The target was a peptidase M15C domain-containing protein, possibly just one domain of it.

Target sequence: MKLSEKQIIFSKNIASLIVYADMIGIDLTFGDAFRSESQILLNFFGYKVVKGGLFGVKLVKHRKLSKTLKSLHAKRLAVDFNFFVNGELTYDKEKLLELGEFWEGLHPDNKWGGFWKFLDTPHFQMNN

Starting nanobody, numbered sequentially along the chain: EVQLQASGGGLVQPGGSLRLSCAASGIIFRFAILSWYRQAPGKQREVVATIIPKDRTTYQDSVEGRFTISRDMAKNTVYLQMNSLKPEDTAVYFCNAVDARGGFAEYWGQGTQVTVSS

A model of the two together, with the target as the first chain:
């Protein structure tokens, strides 16, 4: 299957996820959808860009946010969300479990980060 | 093909009880939004009760405490237990399903008549 064909399926599945979330009382806002190669490198090596310095920006040490240089965000096959239940921000796995199960039931390649050993409840992806 | 078959209607005296059943085929209930609607003569069809994943339920104010929606995933059947029936509950009752895995398509069953009369 071509990457573009997977991206089309992924986009349609995200639309279904958003509608389903609303139906079951979970409001979503987008976090990261696409992640640039530069951001992948910053996350892996533990750096961030901040304002300051002679040229108005500088690179500073930060905690590592990723253990891989490969990211499905770079292929537009992953998206992060923020979640609100009764108006309150939440990342609780238990409150989001139904949404994650819905996502993984839409397609055999769909994975929700809430089922991982390294818990990542904002993260929804389609494996490549 | 999705098919919904409602049954269990009838004539009952005020204060009586009925249990409606709606058997479904062609849909998986785990991801379905299941509702009972009713339509009295000359009135708009209105939602009575809804059950969603994790068996979370909502009810129209006029039936809350008297009606209970439930489902049996093994039998692919949704129920409406109607207690303390009143003449204003007289209507044709319809089951409704929204199949979130099937593009949120909506399906209706045939109606079953409920009549509450002395």
């Amino acid at each position: 299957m071509k990457l573009s064909e997977k991206q089309i399926i992924f986009s349609k599945n995200i639309a279904s996820l958003i509608v389903y979330a609303d139906m079951i009382g979970i409001d979503l806002t987008f976090g990261d959808a696409f992640r640039s190669e530069s951001q992948i490198l910053l996350n892996f090596f533990g750096y961030k860009v901040v304002k300051g310095g002679l040229f108005g920006v500088k690179l500073v040490k930060h905690r590592k946010l990723s253990k891989t240089l490969k990211s499905l965000h770079a292929k537009r096959l992953a998206v992060d969300f923020n979640f609100f239940v009764n108006g309150e921000l939440t990342y609780d796995k238990e409150k989001l479990l139904e949404l994650g199960e819905f996502w993984e039931g839409l397609h055999p390649d769909n994975k929700w980060g809430g089922f991982w050993k390294f818990l990542d409840t904002p993260h929804f992806q389609m494996n490549n | 093909e999705v098919q919904l078959q409602a049954s269990g209607g009838g004539l009952v005296q005020p204060g009586g009880s009925l249990r409606l059943s709606c058997a479904a085929s062609g849909i998986i209930f785990r991801f379905a939004i299941l509702s009972w609607y009713r339509q009295a003569p000359g009135k708009q069809r209105e939602v009575v009760a809804t059950i969603i994943p994790k068996d979370r339920t909502t009810y129209q104010d006029s039936v809350e405490g008297r009606f209970t929606i439930s489902r049996d995933m093994a039998k692919n059947t949704v129920y409406l237990q109607m207690n303390s029936l009143k003449p204003e509950d007289t209507a044709v009752y319809f089951c409704n399903a929204v199949d979130a895995r099937g593009g949120f398509a909506e399906y209706w069953g045939q109606g079953t008549q409920v009549t509450v009369s002395s």

Every structure and every effect of a sequence change described here was computed, not measured.

The first trial, p.Phe104Val in CDR3, yielded a binder predicted to grip the target less firmly than its parent, the starting design. The binder's Phe104 had lain against Ser16, Val19, Tyr20 and Met23, along one face of a target helix. With valine, the binder could not be placed reliably. A short, branched side chain was presumably a poor stand-in for the broad ring.

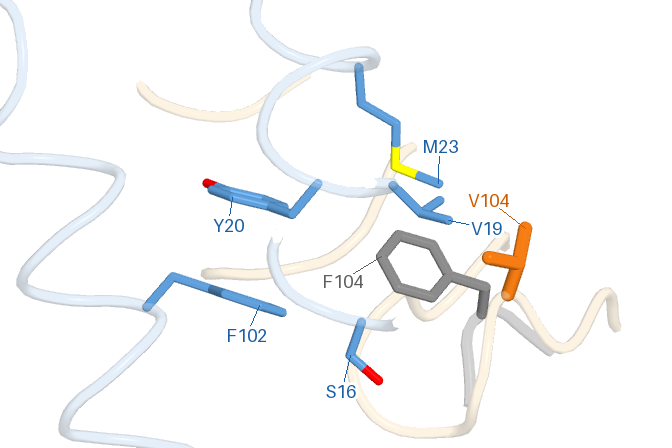
The p.Phe104Val substitution near target Ser16, Val19, Tyr20 and Met23, with the old side chain gray, the new one orange and target residues blue. Each close-up shows one of several predicted models, with close polar atoms joined by dashes; a bond that most other predictions lack is treated as absent in the text.

Engineered into the same parent, p.Phe31Leu in CDR1 loosened predicted binding. The binder's Phe31 had rested against the target's Glu101 and Phe102, and the leucine variant found no dependable binding position. Leucine is also hydrophobic, so the loss suggested that the ring's size or flat shape mattered beside the target's phenylalanine.

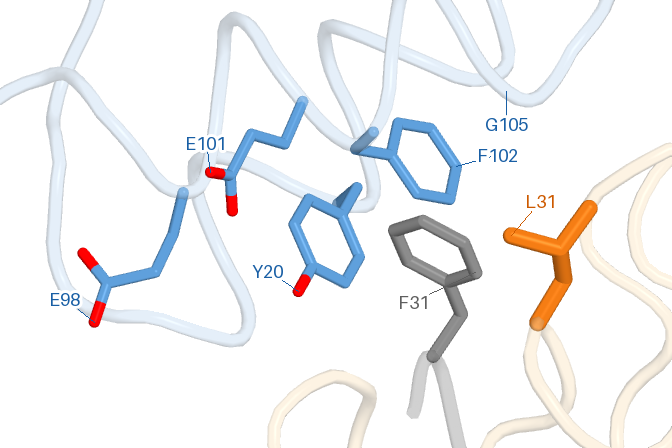
The p.Phe31Leu substitution with target Tyr20, Glu98, Glu101 and Phe102.

Next came p.Val98Leu in CDR3, which brought essentially no predicted change from the parent. Valine had only grazed the target's Met23, and leucine made no lasting contact. Elsewhere, the binder's Ile52 and Arg56 moved their contacts from target Ile24 to Met23, while its Phe31 gained target Tyr20 and its Phe104 lost it. These exchanges may have balanced out, and the parent stayed.

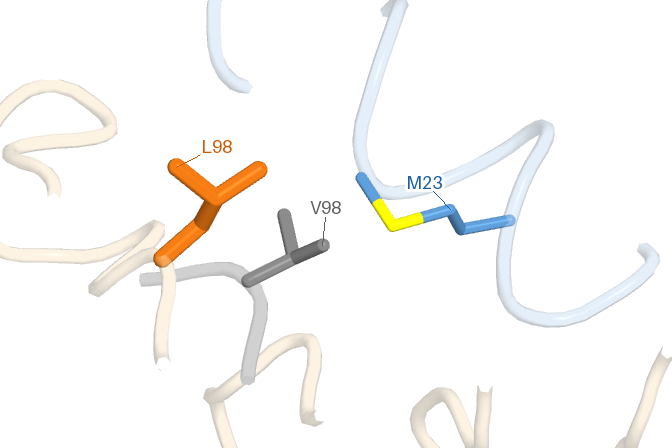
The p.Val98Leu substitution beside target Met23.

With p.Phe104Gly, binding was expected to stay about level with the parent. Glycine merely brushed the target's Val19, giving up the ring's broad contact, but the whole binder shifted. Its Phe31 reached target Tyr20, Pro53 reached Met23 and Lys54 formed a salt bridge with Glu98, while its Ile52 left target Ile24. Removing the side chain may have allowed a compensating fit that valine did not. The substitution was not kept.

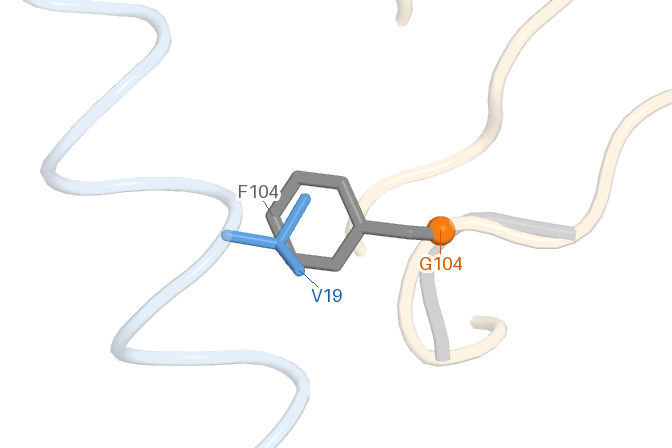
The p.Phe104Gly substitution near target Val19, with the old binder laid onto the new pose.

Under p.Arg101Leu in CDR3, predicted affinity moved upward. Arginine had made a hydrogen bond to the backbone of the target's Gly105. Leucine instead nestled against Phe102, Gly105 and Leu106. Glycine leaves room on a helix surface, and here it had nonpolar neighbours, so covering that patch was probably worth more than the hydrogen bond. This variant became the parent.

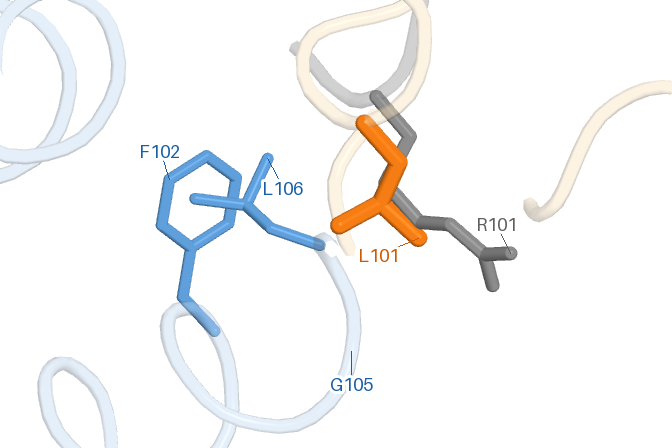
The p.Arg101Leu substitution with target Phe102, Gly105 and Leu106.

On that parent, p.Phe104Arg was predicted to make a much worse binder. The ring had covered the target's Ser16, Val19 and Tyr20, whereas arginine left the complex without a trustworthy arrangement. A flexible, charged side chain was probably ill suited to this largely nonpolar surface.

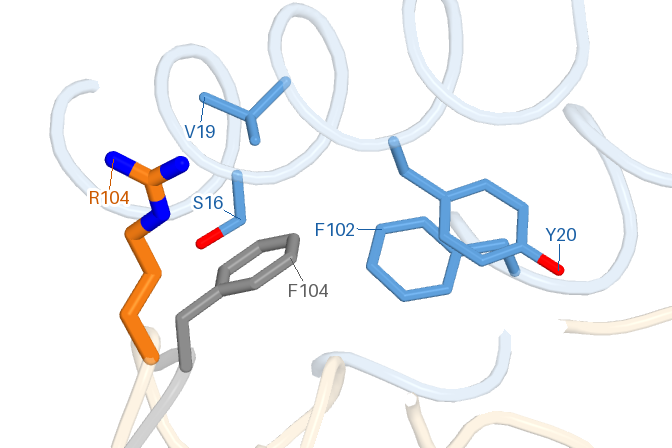
The p.Phe104Arg substitution near target Ser16, Val19 and Tyr20, with the variant laid onto the parent's pose.

The p.Phe104Leu trial yielded a binder expected to hold the target far less firmly than the parent. Again the contacts with target Ser16, Val19 and Tyr20 gave way to an uncertain placement. Since leucine, like valine, is nonpolar, hydrophobicity alone did not appear to be enough here.

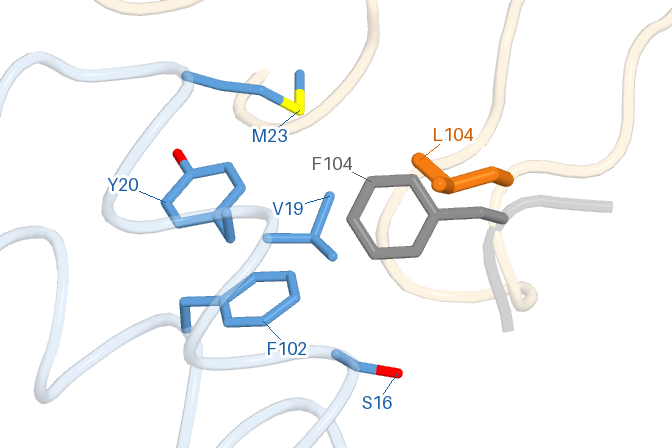
The p.Phe104Leu substitution with target Ser16, Val19, Tyr20 and Met23.

Introduced into CDR1, p.Ile28Gly tightened predicted binding. Neither isoleucine nor glycine touched the target consistently, so the contacts did not explain the gain. Glycine permits backbone angles that isoleucine resists and may have eased the loop carrying the binder's Arg30 and Phe31, but that was conjecture. The substitution was carried forward alongside p.Arg101Leu.

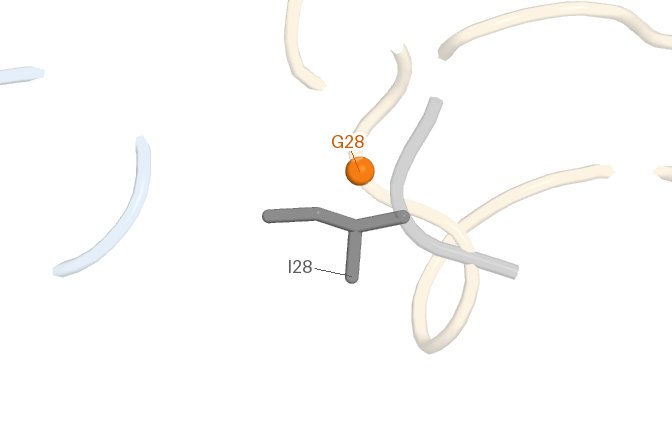
The p.Ile28Gly substitution, with no target residue close enough to be drawn.

Then came p.Leu101Phe, a predicted step back from the new parent. Phenylalanine met the same target residues as leucine, namely Phe102, Gly105 and Leu106, but the neighbouring binder residue, Ala100, lost touch with target Tyr20. The larger ring may have nudged CDR3 out of its closest fit.

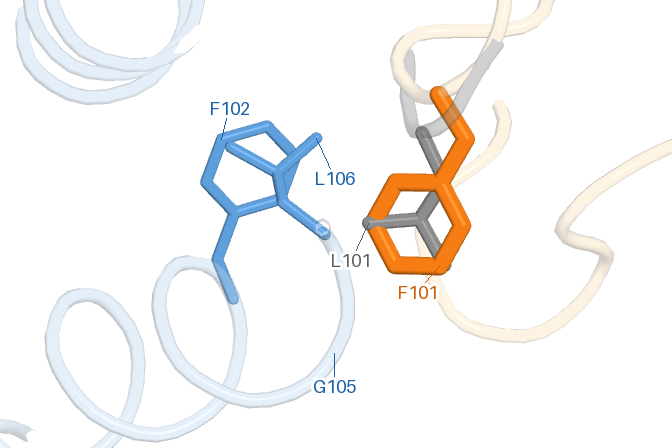
The p.Leu101Phe substitution with target Phe102, Gly105 and Leu106.

Once p.Leu101Ile was considered, binding was expected to decrease relative to the parent. Isoleucine also reached target Phe102, Gly105 and Leu106, so the contacts offered no explanation. It matches leucine in size but branches closer to the backbone. Taken with phenylalanine, this suggested that the patch was sensitive to shape, and leucine stayed.

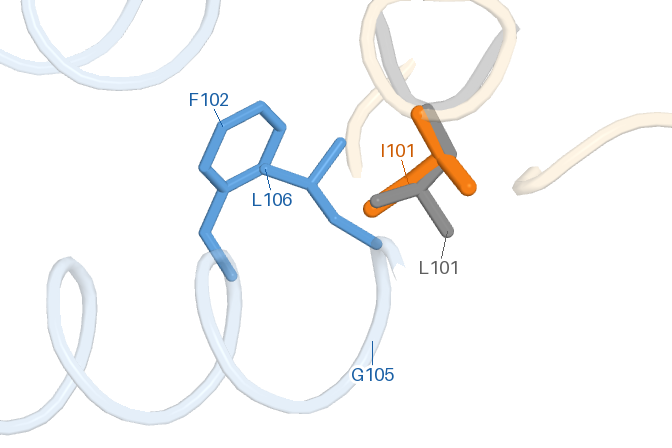
The p.Leu101Ile substitution with target Phe102, Gly105 and Leu106.

Under p.Arg30Met in CDR1 together with p.Phe104Tyr, predicted affinity fell sharply. The binder's Arg30 had formed salt bridges with target Glu98 and Glu101, and its Phe104 had covered Ser16, Val19 and Tyr20. The variant had no credible docking position. Methionine cannot pair with those acidic side chains, and tyrosine adds a hydroxyl that needs room and a partner. Either change, or both, could have been responsible.

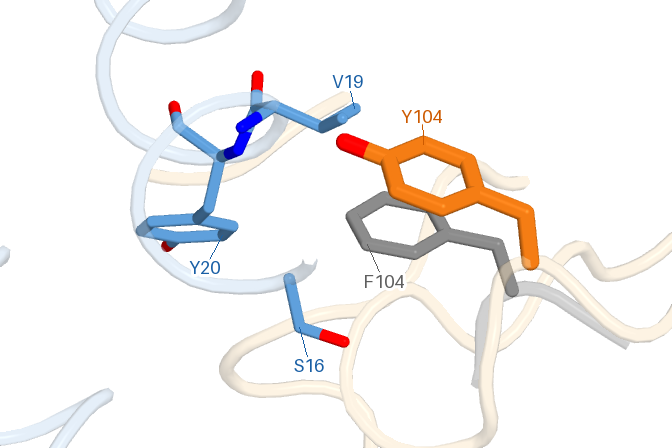
The p.Phe104Tyr substitution near target Ser16, Val19 and Tyr20, with the variant laid onto the parent's pose.

The pairing of p.Ile33Ser in CDR1 with p.Ala100Pro in CDR3 was predicted to give a worse binder. Serine still touched the target's Met23, as isoleucine had. Proline kept alanine's contacts with target Tyr20 and Phe102 and added Met23, while the binder's Pro53 gained target Ile24. More contacts thus did not mean a better design. Serine offers less nonpolar surface and proline constrains the backbone, but their effects could not be separated.

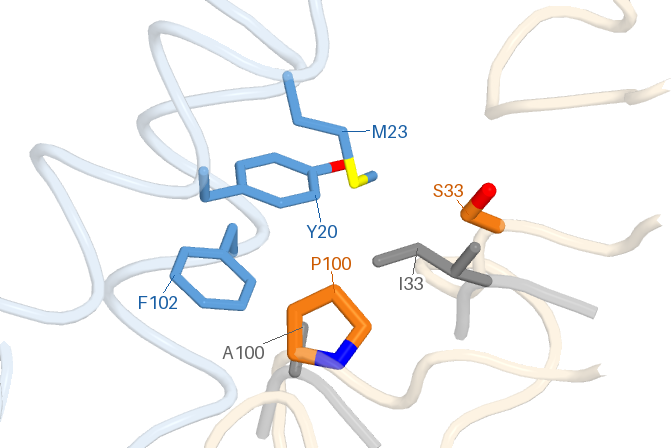
The p.Ile33Ser and p.Ala100Pro substitutions with target Tyr20, Met23 and Phe102.

Combining p.Ile52Phe in CDR2 with p.Gly103Arg in CDR3 yielded a binder predicted to grip more firmly than the parent. Isoleucine had only skimmed the target's Met23, whereas phenylalanine settled against it, a pairing that commonly suits aromatic rings and methionine. Gly103 had made no regular contact, whereas arginine lay against the target's Lys12. Both of those side chains are positive, so any benefit presumably came from their hydrocarbon stretches meeting. Neither substitution could be credited alone, and both entered the parent.

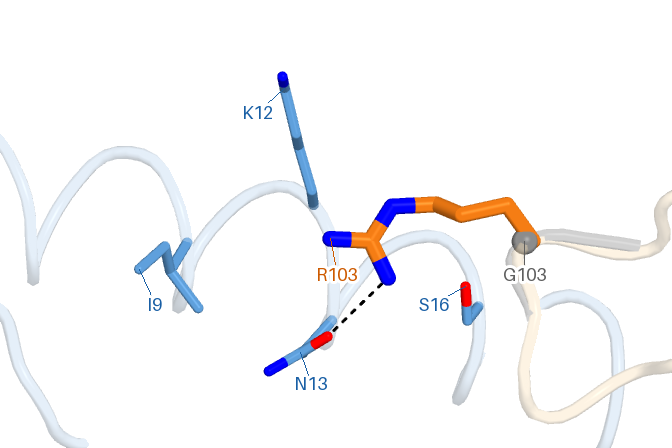
The p.Gly103Arg substitution with target Ile9, Lys12, Asn13 and Ser16.

Built into that parent, p.Ile33Val with p.Phe104Ile greatly loosened predicted binding. The binder's Ile33 had touched target Met23 and its Phe104 had met Ser16, Val19 and Tyr20, but the variant's position on the target was unresolved. The earlier valine and leucine results at position 104 made loss of the ring the likelier cause, though shortening residue 33 may have contributed.

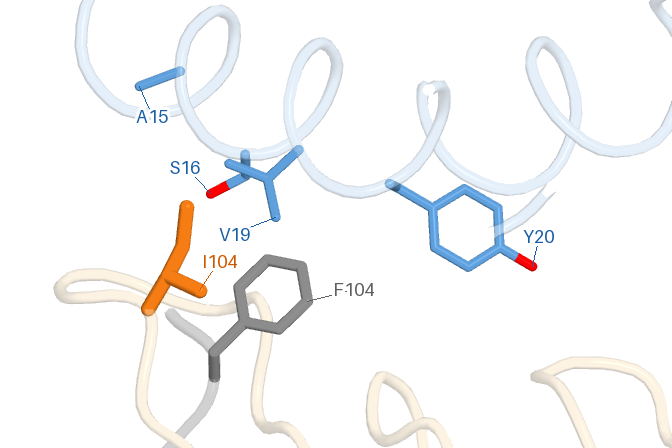
The p.Phe104Ile substitution with target Ala15, Ser16, Val19 and Tyr20.

A trial of p.Lys54Arg with p.Arg56Lys, both in CDR2, showed little predicted change from the parent. The new Arg54 kept lysine's contact with target Glu98 and added a salt bridge to it, but the binder's Arg30 lost its own bridge to that glutamate. Position 56 stayed clear of steady contact before and after. One charge pair had apparently replaced another, and neither substitution was retained.

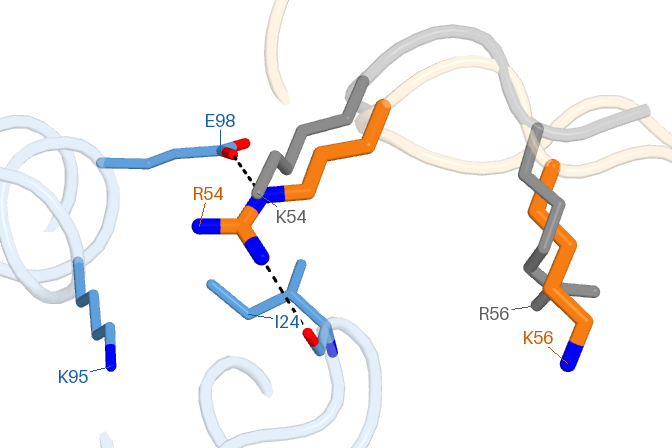
The p.Lys54Arg and p.Arg56Lys substitutions with target Ile24, Lys95 and Glu98.

When p.Lys54Arg was paired with p.Val98Ile, binding was expected to remain about level. Arg54 again bridged to target Glu98, and this time it also leaned on target Ile24 and hydrogen-bonded to its backbone. The binder's Arg30 again lost its bridge to that glutamate, and binder position 98 made no lasting contact with either side chain. The repeated exchange suggested that the arginines competed for one partner. The parent was left unchanged.

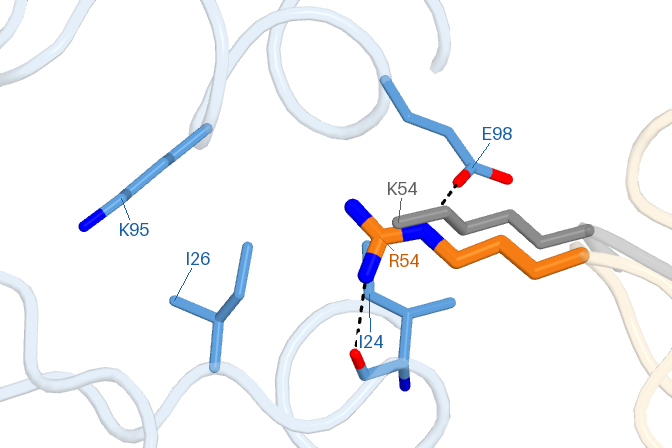
The p.Lys54Arg substitution with target Ile24, Ile26, Lys95 and Glu98.

The best design overall therefore carried p.Ile28Gly, p.Ile52Phe, p.Arg101Leu and p.Gly103Arg. Its predicted binding was far better than that of the starting nanobody, although the modelled interface was only moderately certain.

Final sequence: EVQLQASGGGLVQPGGSLRLSCAASGIGFRFAILSWYRQAPGKQREVVATIFPKDRTTYQDSVEGRFTISRDMAKNTVYLQMNSLKPEDTAVYFCNAVDALGRFAEYWGQGTQVTVSS

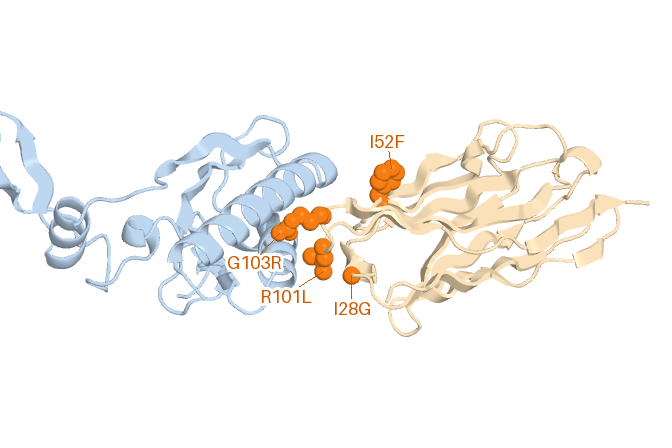
The whole final complex, with the target pale blue, the binder pale orange and the side chains that differ from the start as orange spheres.

The predictions favored a binder that covered a largely nonpolar helical surface with well-fitted side chains. They favored phenylalanine at binder position 104, over target Ser16, Val19 and Tyr20, and at position 31, beside target Tyr20 and Phe102. At binder position 101, leucine suited the patch of target Phe102, Gly105 and Leu106 better than arginine, phenylalanine or isoleucine. The binder's Ile33, Phe52 and Pro53 gathered around target Met23, and its small Ala100 sat against target Tyr20 and Phe102. On the charged side of the site, the binder's Arg30 paired with target Glu98 and Glu101, with Lys54 close by, although Arg30 was never changed alone. Glycine at binder position 28 was favored without direct contact, and Phe52 and Arg103 were favored as a pair.

Above all, the predictions argued against replacing the binder's Phe104 with an aliphatic or charged side chain. Only glycine broke even there, in the starting design and with a shifted pose. They also argued against leucine at binder position 31 and against combining Ser33 with Pro100. They offered no clear reward for enlarging binder residue 98 or for a salt bridge that merely replaced another.